# Minibinder design against endoribonuclease YbeY

Target, endoribonuclease YbeY from Actinomycetota: MAKSNNTLNVVFVDEQKEPSTELTVRNEEIVGLATAVLDEEGLSDRLIEVNIYFVDEESIANLNAQHMDQIGPTDVLAFPLDDPKKSDNHDEFLLLGDVVICPKVADRQATNHSYEAEISLLLIHGILHLLGYDHAKEDERLIMEKRQQDILQEYGLDKK

Starting binder: MEEEFIEEFVERLYEDYKEILWALLEIYVKYQKELKDEEFKEEAKELYKSLYLRIRENPLSKEEAKELIKELIDFFKERLKKQ

Backbone model:
Amino acid sequence: MAKSNNTLNVVFVDEQKEPSTELTVRNEEIVGLATAVLDEEGLSDRLIEVNIYFVDEESIANLNAQHMDQIGPTDVLAFPLDDPKKSDNHDEFLLLGDVVICPKVADRQATNHSYEAEISLLLIHGILHLLGYDHAKEDERLIMEKRQQDILQEYGLDKK
Amino acid sequence: MEEEFIEEFVERLYEDYKEILWALLEIYVKYQKELKDEEFKEEAKELYKSLYLRIRENPLSKEEAKELIKELIDFFKERLKKQ
């Protein structure tokens, strides 16, 4: 049963030129997890949209250089746009922003857990960043890390 | 680079609105941090969001996609010249 008429929407875009057939994560799983994160943060009844991209190493390295002034590919970047906490008008369309993930980097980093768990962690991390969680301060970092872990555990993604 | 980028990208674009979304993000990210004026940054955000909504709400022709991408690029070129 549909929860609401076009209130919360997750757009998943796979822009990889050469995706691995062995490193598959289904569209429904990405959309489902992102939706669950936003629901856990109390946003399921808001008119909010978020974009999730999978890209190759070259693409994320270009964004990383442009955005972070850093060289090389990275695992995830987040580009916040609208802040739901600054809008009291629930009829206002909010574009939360964009989460960009490089699955090839995620696969290399998944040394103590599955690739799927790593992708899930990066997605949760990216969305929490869009929502204003920050790790610049110790207490903010601990809160964000705790939240990430709680969501992973709820979805059975913290093992393998 | 802008004209060549537009031509190459639009040649691939028309089949999938999601590639248009990616192109807009790439352009926004490339130029947004170069803006120094906070009013220009807010204008860029509002333009990006409005273009996003036009794509989200309507299927686009190839020519329409070109015009959207050009609109964002021209905005940034104009504002960066003023800095």
């Amino acid at each position: 049963m549909a929860k609401s008429n076009n209130t919360l929407n997750v757009v998943f875009v796979d822009e990889q030129k050469e995706p691995s057939t062995e490193l598959t994560v289904r569209n429904e799983e990405i959309v489902g997890l992102a939706t669950a994160v936003l629901d856990e943060e109390g946003l399921s009844d808001r008119l909010i949209e978020v974009n999730i991209y999978f890209v190759d190493e070259e693409s994320i390295a270009n964004l990383n250089a442009q955005h972070m002034d850093q060289i090389g590919p990275t695992d995830v970047l987040a580009f916040p746009l609208d802040d739901p906490k600054k809008s009291d008008n629930h009829d206002e369309f909010l574009l939360l922003g964009d989460v960009v993930i490089c699955p090839k980097v995620a696969d290399r980093q998944a040394t103590n857990h599955s690739y799927e768990a790593e992708i899930s962690l990066l997605l949760i991390h990216g969305i929490l960043h869009l929502l204003g969680y920050d790790h610049a301060k110790e207490d903010e970092r601990l809160i964000m890390e705790k939240r990430q872990q709680d969501i992973l555990q709820e979805y059975g993604l913290d093992k393998k | 680079m802008e004209e060549e980028f537009i031509e190459e990208f639009v040649e691939r674009l028309y089949e999938d609105y999601k590639e248009i979304l990616w192109a807009l993000l790439e352009i926004y990210v490339k130029y947004q941090k170069e803006l120094k004026d906070e009013e220009f940054k807010e204008e860029a955000k509002e333009l990006y969001k409005s273009l996003y909504l036009r794509i989200r709400e309507n299927p686009l022709s190839k020519e329409e996609a070109k015009e959207l991408i050009k609109e964002l690029i021209d905005f940034f070129k104009e504002r960066l010249k003023k800095q």

All structures and binding outcomes described here were computed, not measured.

## 1. Positions 29 and 45

The first mutant changed V to D at position 29 and K to H at position 45, and predicted binding was unchanged. In binder helix 1, V29 had packed against target L63 and F79; D29 kept F79 and hydrogen-bonded to target Q66 and H67. In helix 2, H45 still touched target L81, with a hydrogen bond replacing the salt bridge to target D82. Gains and losses may have cancelled, and the start remained the running best.

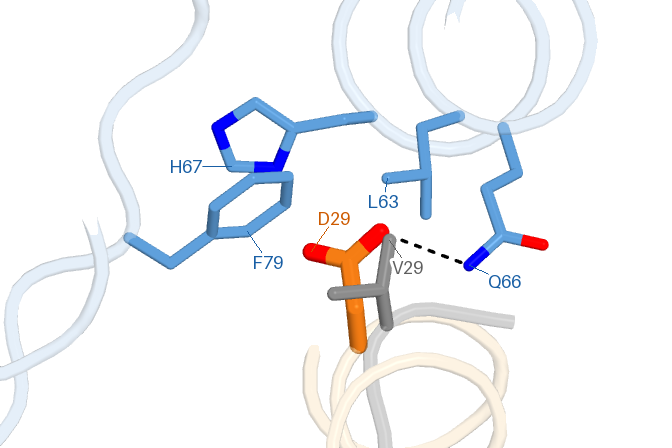
V to D at position 29 near target L63, Q66, H67 and F79, with the old side chain gray, the new one orange and target residues blue. Each close-up shows one of several predicted models, with close polar atoms joined by dashes; the text counts only contacts that most of the models share.

## 2. Positions 45 and 48

Changing K to S at position 45 and Y to F at position 48 was predicted to be deleterious. The short serine only grazed target L81, losing the hydrogen bond to its backbone and the salt bridge to target D82. Binder F48 kept L81 and added target L95. Either edit could have been responsible.

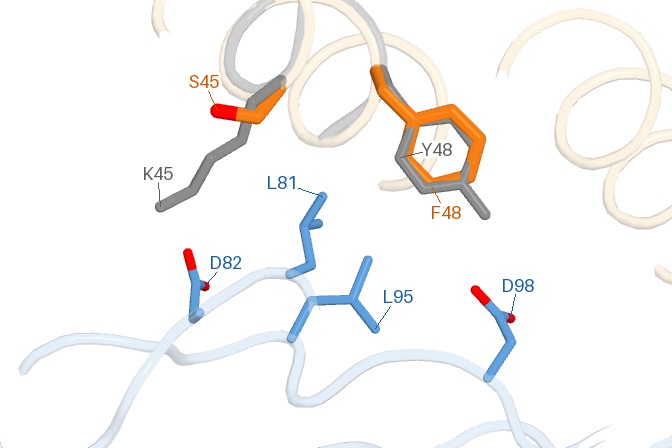
K to S at position 45 and Y to F at position 48 beside target L81, D82, L95 and D98.

## 3. Positions 30 and 45

K to D at position 30, with K to R at position 45, was predicted to be neutral. Binder D30 lay against target Q66 as lysine had. Binder R45, also long and positive, preserved the packing on target L81 and the salt bridge to target D82.

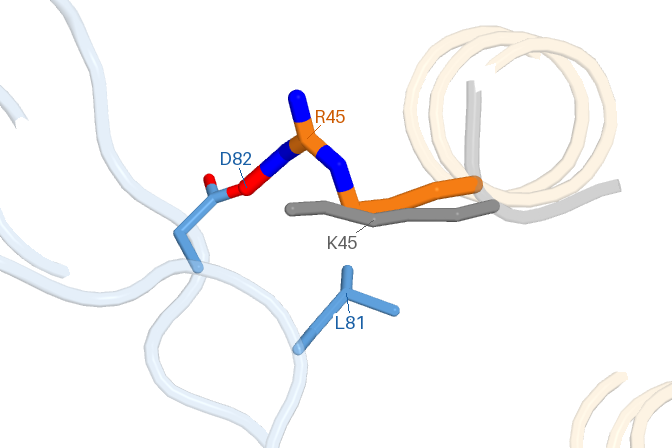
K to R at position 45 beside target L81 and D82.

## 4. Positions 25 and 48

With L to K at position 25 and Y to V at position 48, predicted binding was greatly reduced. Binder L25 had packed against target Y53 and D98; lysine reached target F79 and paired with D98 but left Y53. Binder V48 lost target L81. The new salt bridge apparently could not offset the lost packing, and partly burying a charge may have added a cost.

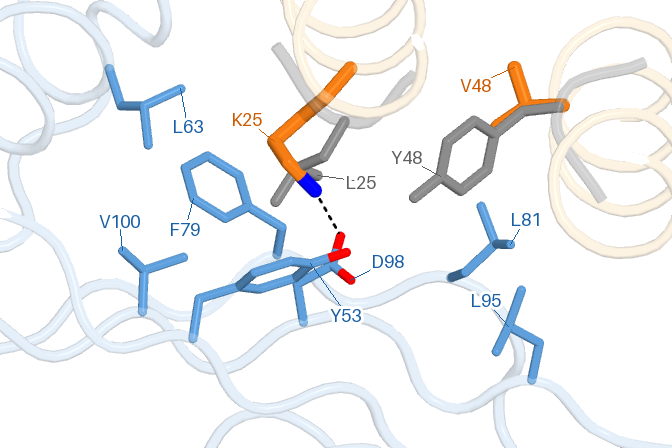
L to K at position 25 and Y to V at position 48 among target Y53, F79, L81 and D98.

## 5. Positions 17 and 49

This mutant carried Y to R at position 17 and K to R at position 49, and was predicted to impair binding. Binder position 17 lost a marginal contact with target V11. Binder R49 kept the salt bridge to target D82 but gave up the packing and backbone hydrogen bond at target F93, suggesting that lysine supplied more than charge.

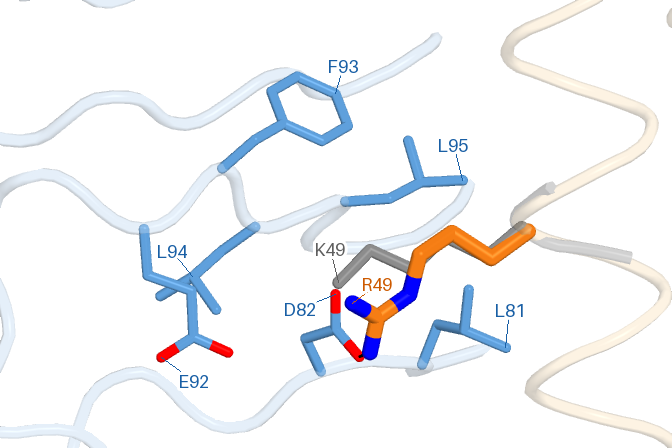
K to R at position 49 near target D82, F93 and L95.

## 6. Positions 11 and 26

E to K at position 11 and E to Q at position 26 were together predicted to be beneficial. Binder position 11 stayed clear of the target, and position 26 still only brushed target L63 and Q66. Binder W22 exchanged target V100 for S59. These contacts offered little explanation, though shedding negative charge may have suited this acidic target. Both edits were carried into the new running best.

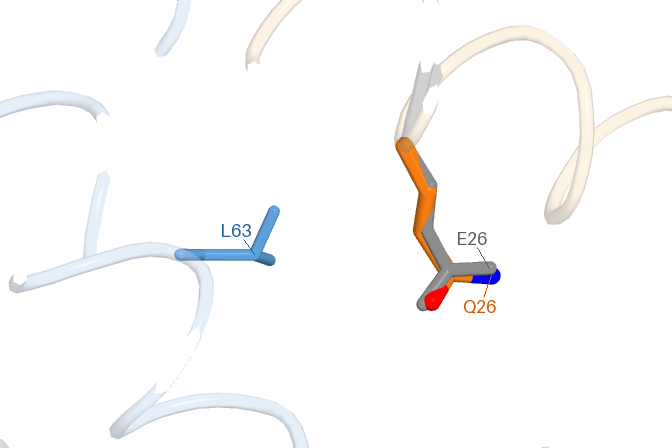
E to Q at position 26 near target L63.

## 7. Positions 30 and 48

The pairing of K to F at position 30 with Y to F at position 48 was predicted to be harmful. Binder F30 retained the contact with target Q66. Binder F48 still packed against target L81 but lacked the hydroxyl that bonded to target D98 in the running best. That bond had been absent from the start, so it could not fully explain why both F48 mutants fell behind.

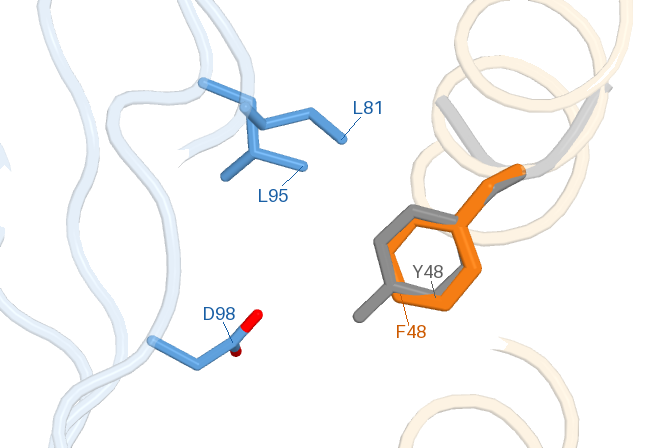
Y to F at position 48 beside target L81, L95 and D98.

## 8. Positions 14 and 22

Predicted binding was reduced by Y to F at position 14 plus W to F at position 22. Binder position 14 made no lasting target contact. Binder F22 touched the same target residues as tryptophan, namely E15, Y53, V55, S59 and L63, but its smaller ring may have filled that space less well.

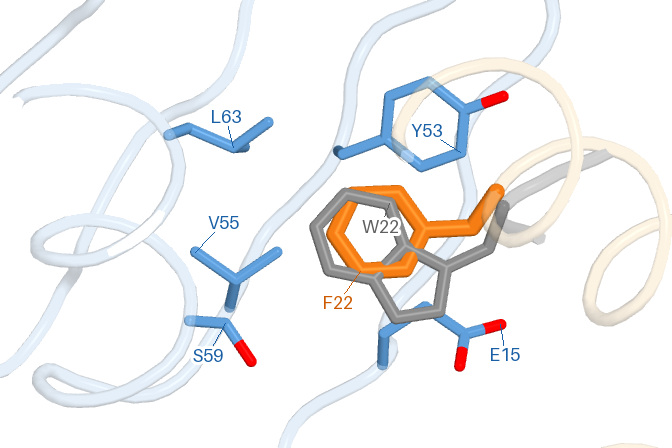
W to F at position 22 among target E15, Y53, V55, S59 and L63.

## 9. Positions 19 and 21

Together, E to S at position 19 and L to A at position 21 were predicted to be tolerated. Binder S19 replaced a like-charge approach to target E15 with a hydrogen bond, while position 21 stayed peripheral to target Y53. The seemingly better chemistry brought no net gain, and neither edit was kept.

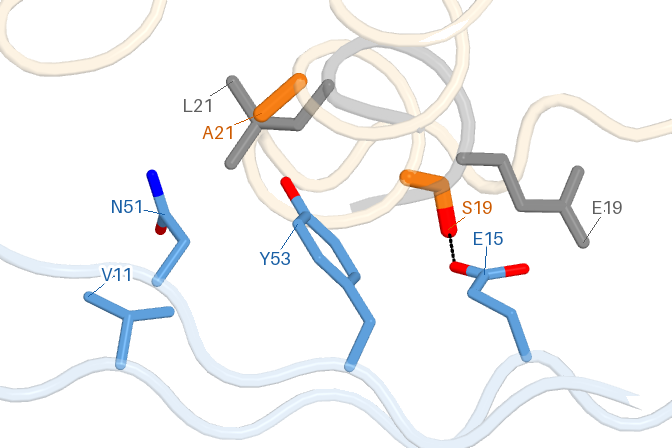
E to S at position 19 and L to A at position 21 near target E15, N51 and Y53.

## 10. Positions 19 and 22

Combining E to S at position 19 with W to F at position 22 was predicted to be damaging. Binder S19 packed against target V13 and made a backbone hydrogen bond with target E15, while binder F22 lost target S59. The serine had been tolerated in the previous mutant, so the smaller ring was the likelier cause.

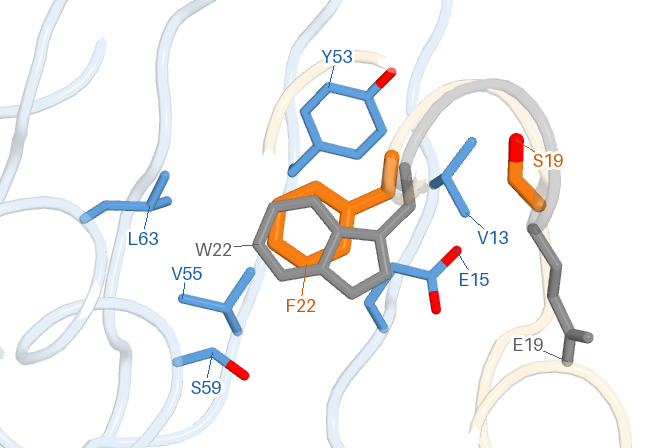
E to S at position 19 and W to F at position 22 near target V13, E15, Y53 and S59.

## 11. Positions 4 and 22

A mutant with E to Y at position 4 and W to F at position 22 was predicted to impair binding. Binder position 4 remained away from the interface, and F22 again missed target S59. Its poor showing with different partner edits strengthened the case for tryptophan.

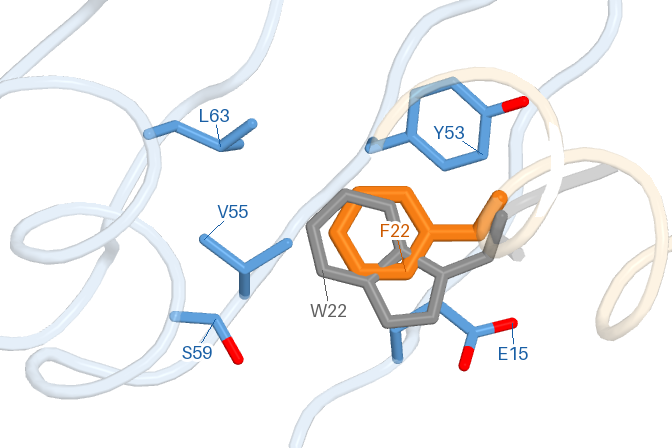
W to F at position 22 beside target Y53, V55, S59 and L63.

## 12. Positions 8 and 28

After E to Q at position 8 and Y to R at position 28, predicted binding was improved. Binder position 8 had no stable target contact. Binder R28 preserved tyrosine's packing against target L81 and added a salt bridge to target D98, while binder Y48 gained target L95. Adding a charge pair without sacrificing packing plausibly helped, although neither edit was tested alone. This mutant became the running best.

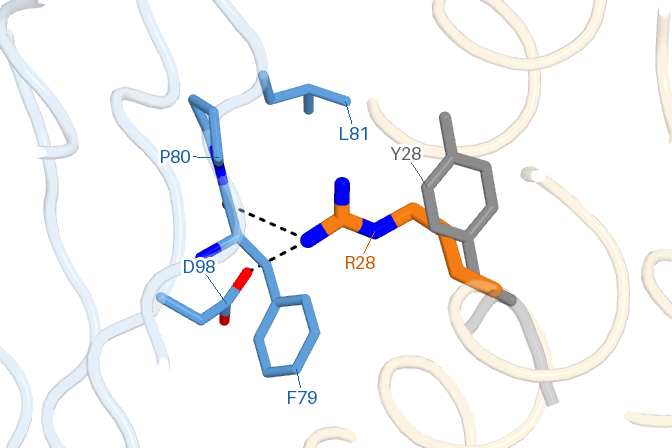
Y to R at position 28 beside target F79, P80, L81 and D98.

## 13. Positions 14 and 66

Y to F at position 14, alongside K to I at position 66 in binder helix 3, was predicted to be harmless. Neither position engaged the target before or after. This suggested that position 22 had driven the loss in mutant 8.

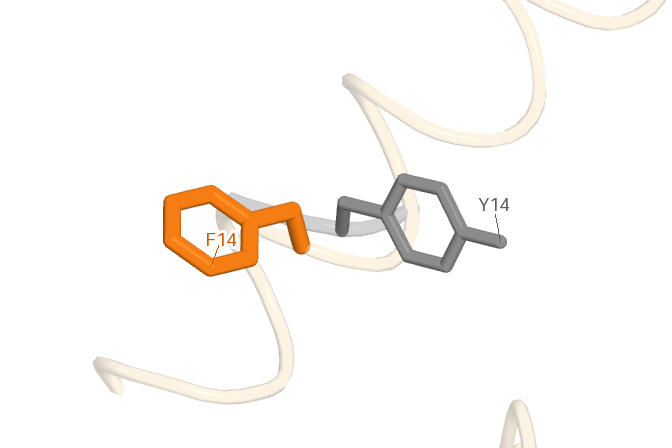
Y to F at position 14, with no target residue close enough to be drawn.

## 14. Positions 4 and 19

E to Y at position 4 and E to S at position 19 left predicted binding unchanged. Binder Y4 made no steady contact, and S19 hydrogen-bonded to target E15, which glutamate had only grazed. Both edits had previously accompanied F22, further implicating that residue.

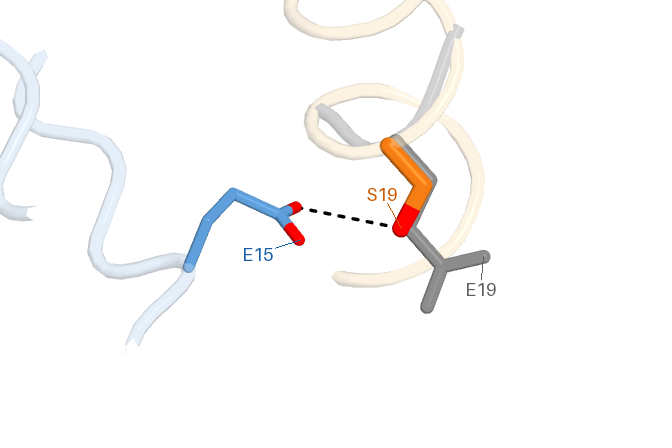
E to S at position 19 beside target E15.

## 15. Positions 30 and 48

Introducing K to R at position 30 and Y to R at position 48 was predicted to be strongly deleterious. Binder position 30 remained marginal to target Q66. Binder R48 kept target L81 but lost L95, and neighboring binder K49 lost both leucines. A charged side chain probably fitted this hydrophobic patch poorly.

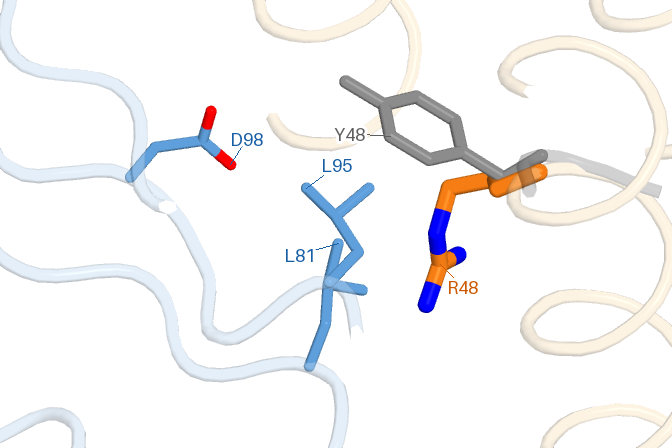
Y to R at position 48 beside target L81, L95 and D98.

## 16. Positions 30 and 56

The edits K to M at position 30 and R to L at position 56 were predicted to be neutral. Binder M30 only skimmed target Q66. Binder L56 gave up the salt bridge to target E49, which therefore seemed dispensable, although binder K49 also gained packing against target F93.

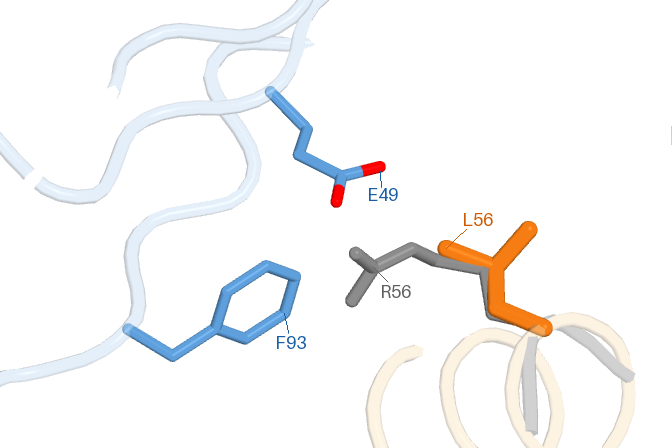
R to L at position 56 near target E49 and F93.

## 17. Positions 21 and 56

Predicted binding was unchanged with L to I at position 21 and R to K at position 56. Binder I21 lost a backbone hydrogen bond with target Y53 and only brushed target N51 and Y53. Binder K56 conserved the positive charge and the salt bridge to target E49. Neither edit was carried forward.

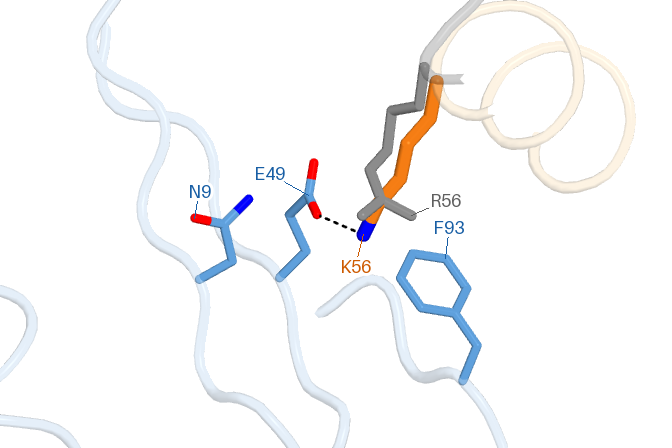
R to K at position 56 near target N9, E49 and F93.

## The final design

Mutant 12 was the overall best, carrying E to Q at positions 8 and 26, E to K at position 11 and Y to R at position 28. Its predicted binding was greatly improved over the start, and its interface was modelled with confidence.

Final binder: MEEEFIEQFVKRLYEDYKEILWALLQIRVKYQKELKDEEFKEEAKELYKSLYLRIRENPLSKEEAKELIKELIDFFKERLKKQ

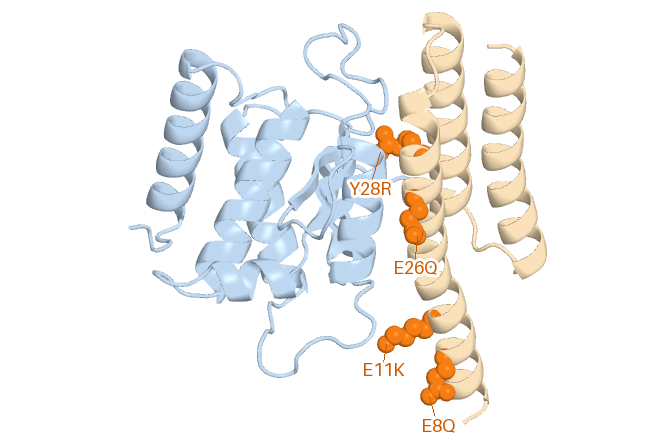
The final complex, with the target pale blue, the binder pale orange and side chains that differ from the start as orange spheres.

## What the predictions favor

The predictions favored large aromatic anchors: binder W22 against target Y53, V55, S59 and L63, and binder Y48 against target L81 and L95. Every mutant replacing either fell behind, even with phenylalanine. Hydrophobic L25 also appeared worth keeping. Binder Y52, which bonded to target E49 and N51 and packed against F93 and L95, was never varied; nor were binder K18, K33 and L53.

Around these anchors, the models favored long, positive side chains that both packed and paired with an acid: binder R28 with target D98, and binder K45 and K49 with target D82. Binder positions 4, 14, 19, 21, 29, 30, 56 and 66 each accepted some change.

Both gains removed glutamates, but added positive charge was not enough in itself. The predictions argued against placing it at binder positions 25 or 48, shrinking the aromatic anchors, or giving up lysine's contacts at position 49. Because all edits came in pairs, these preferences for individual positions remained inferences.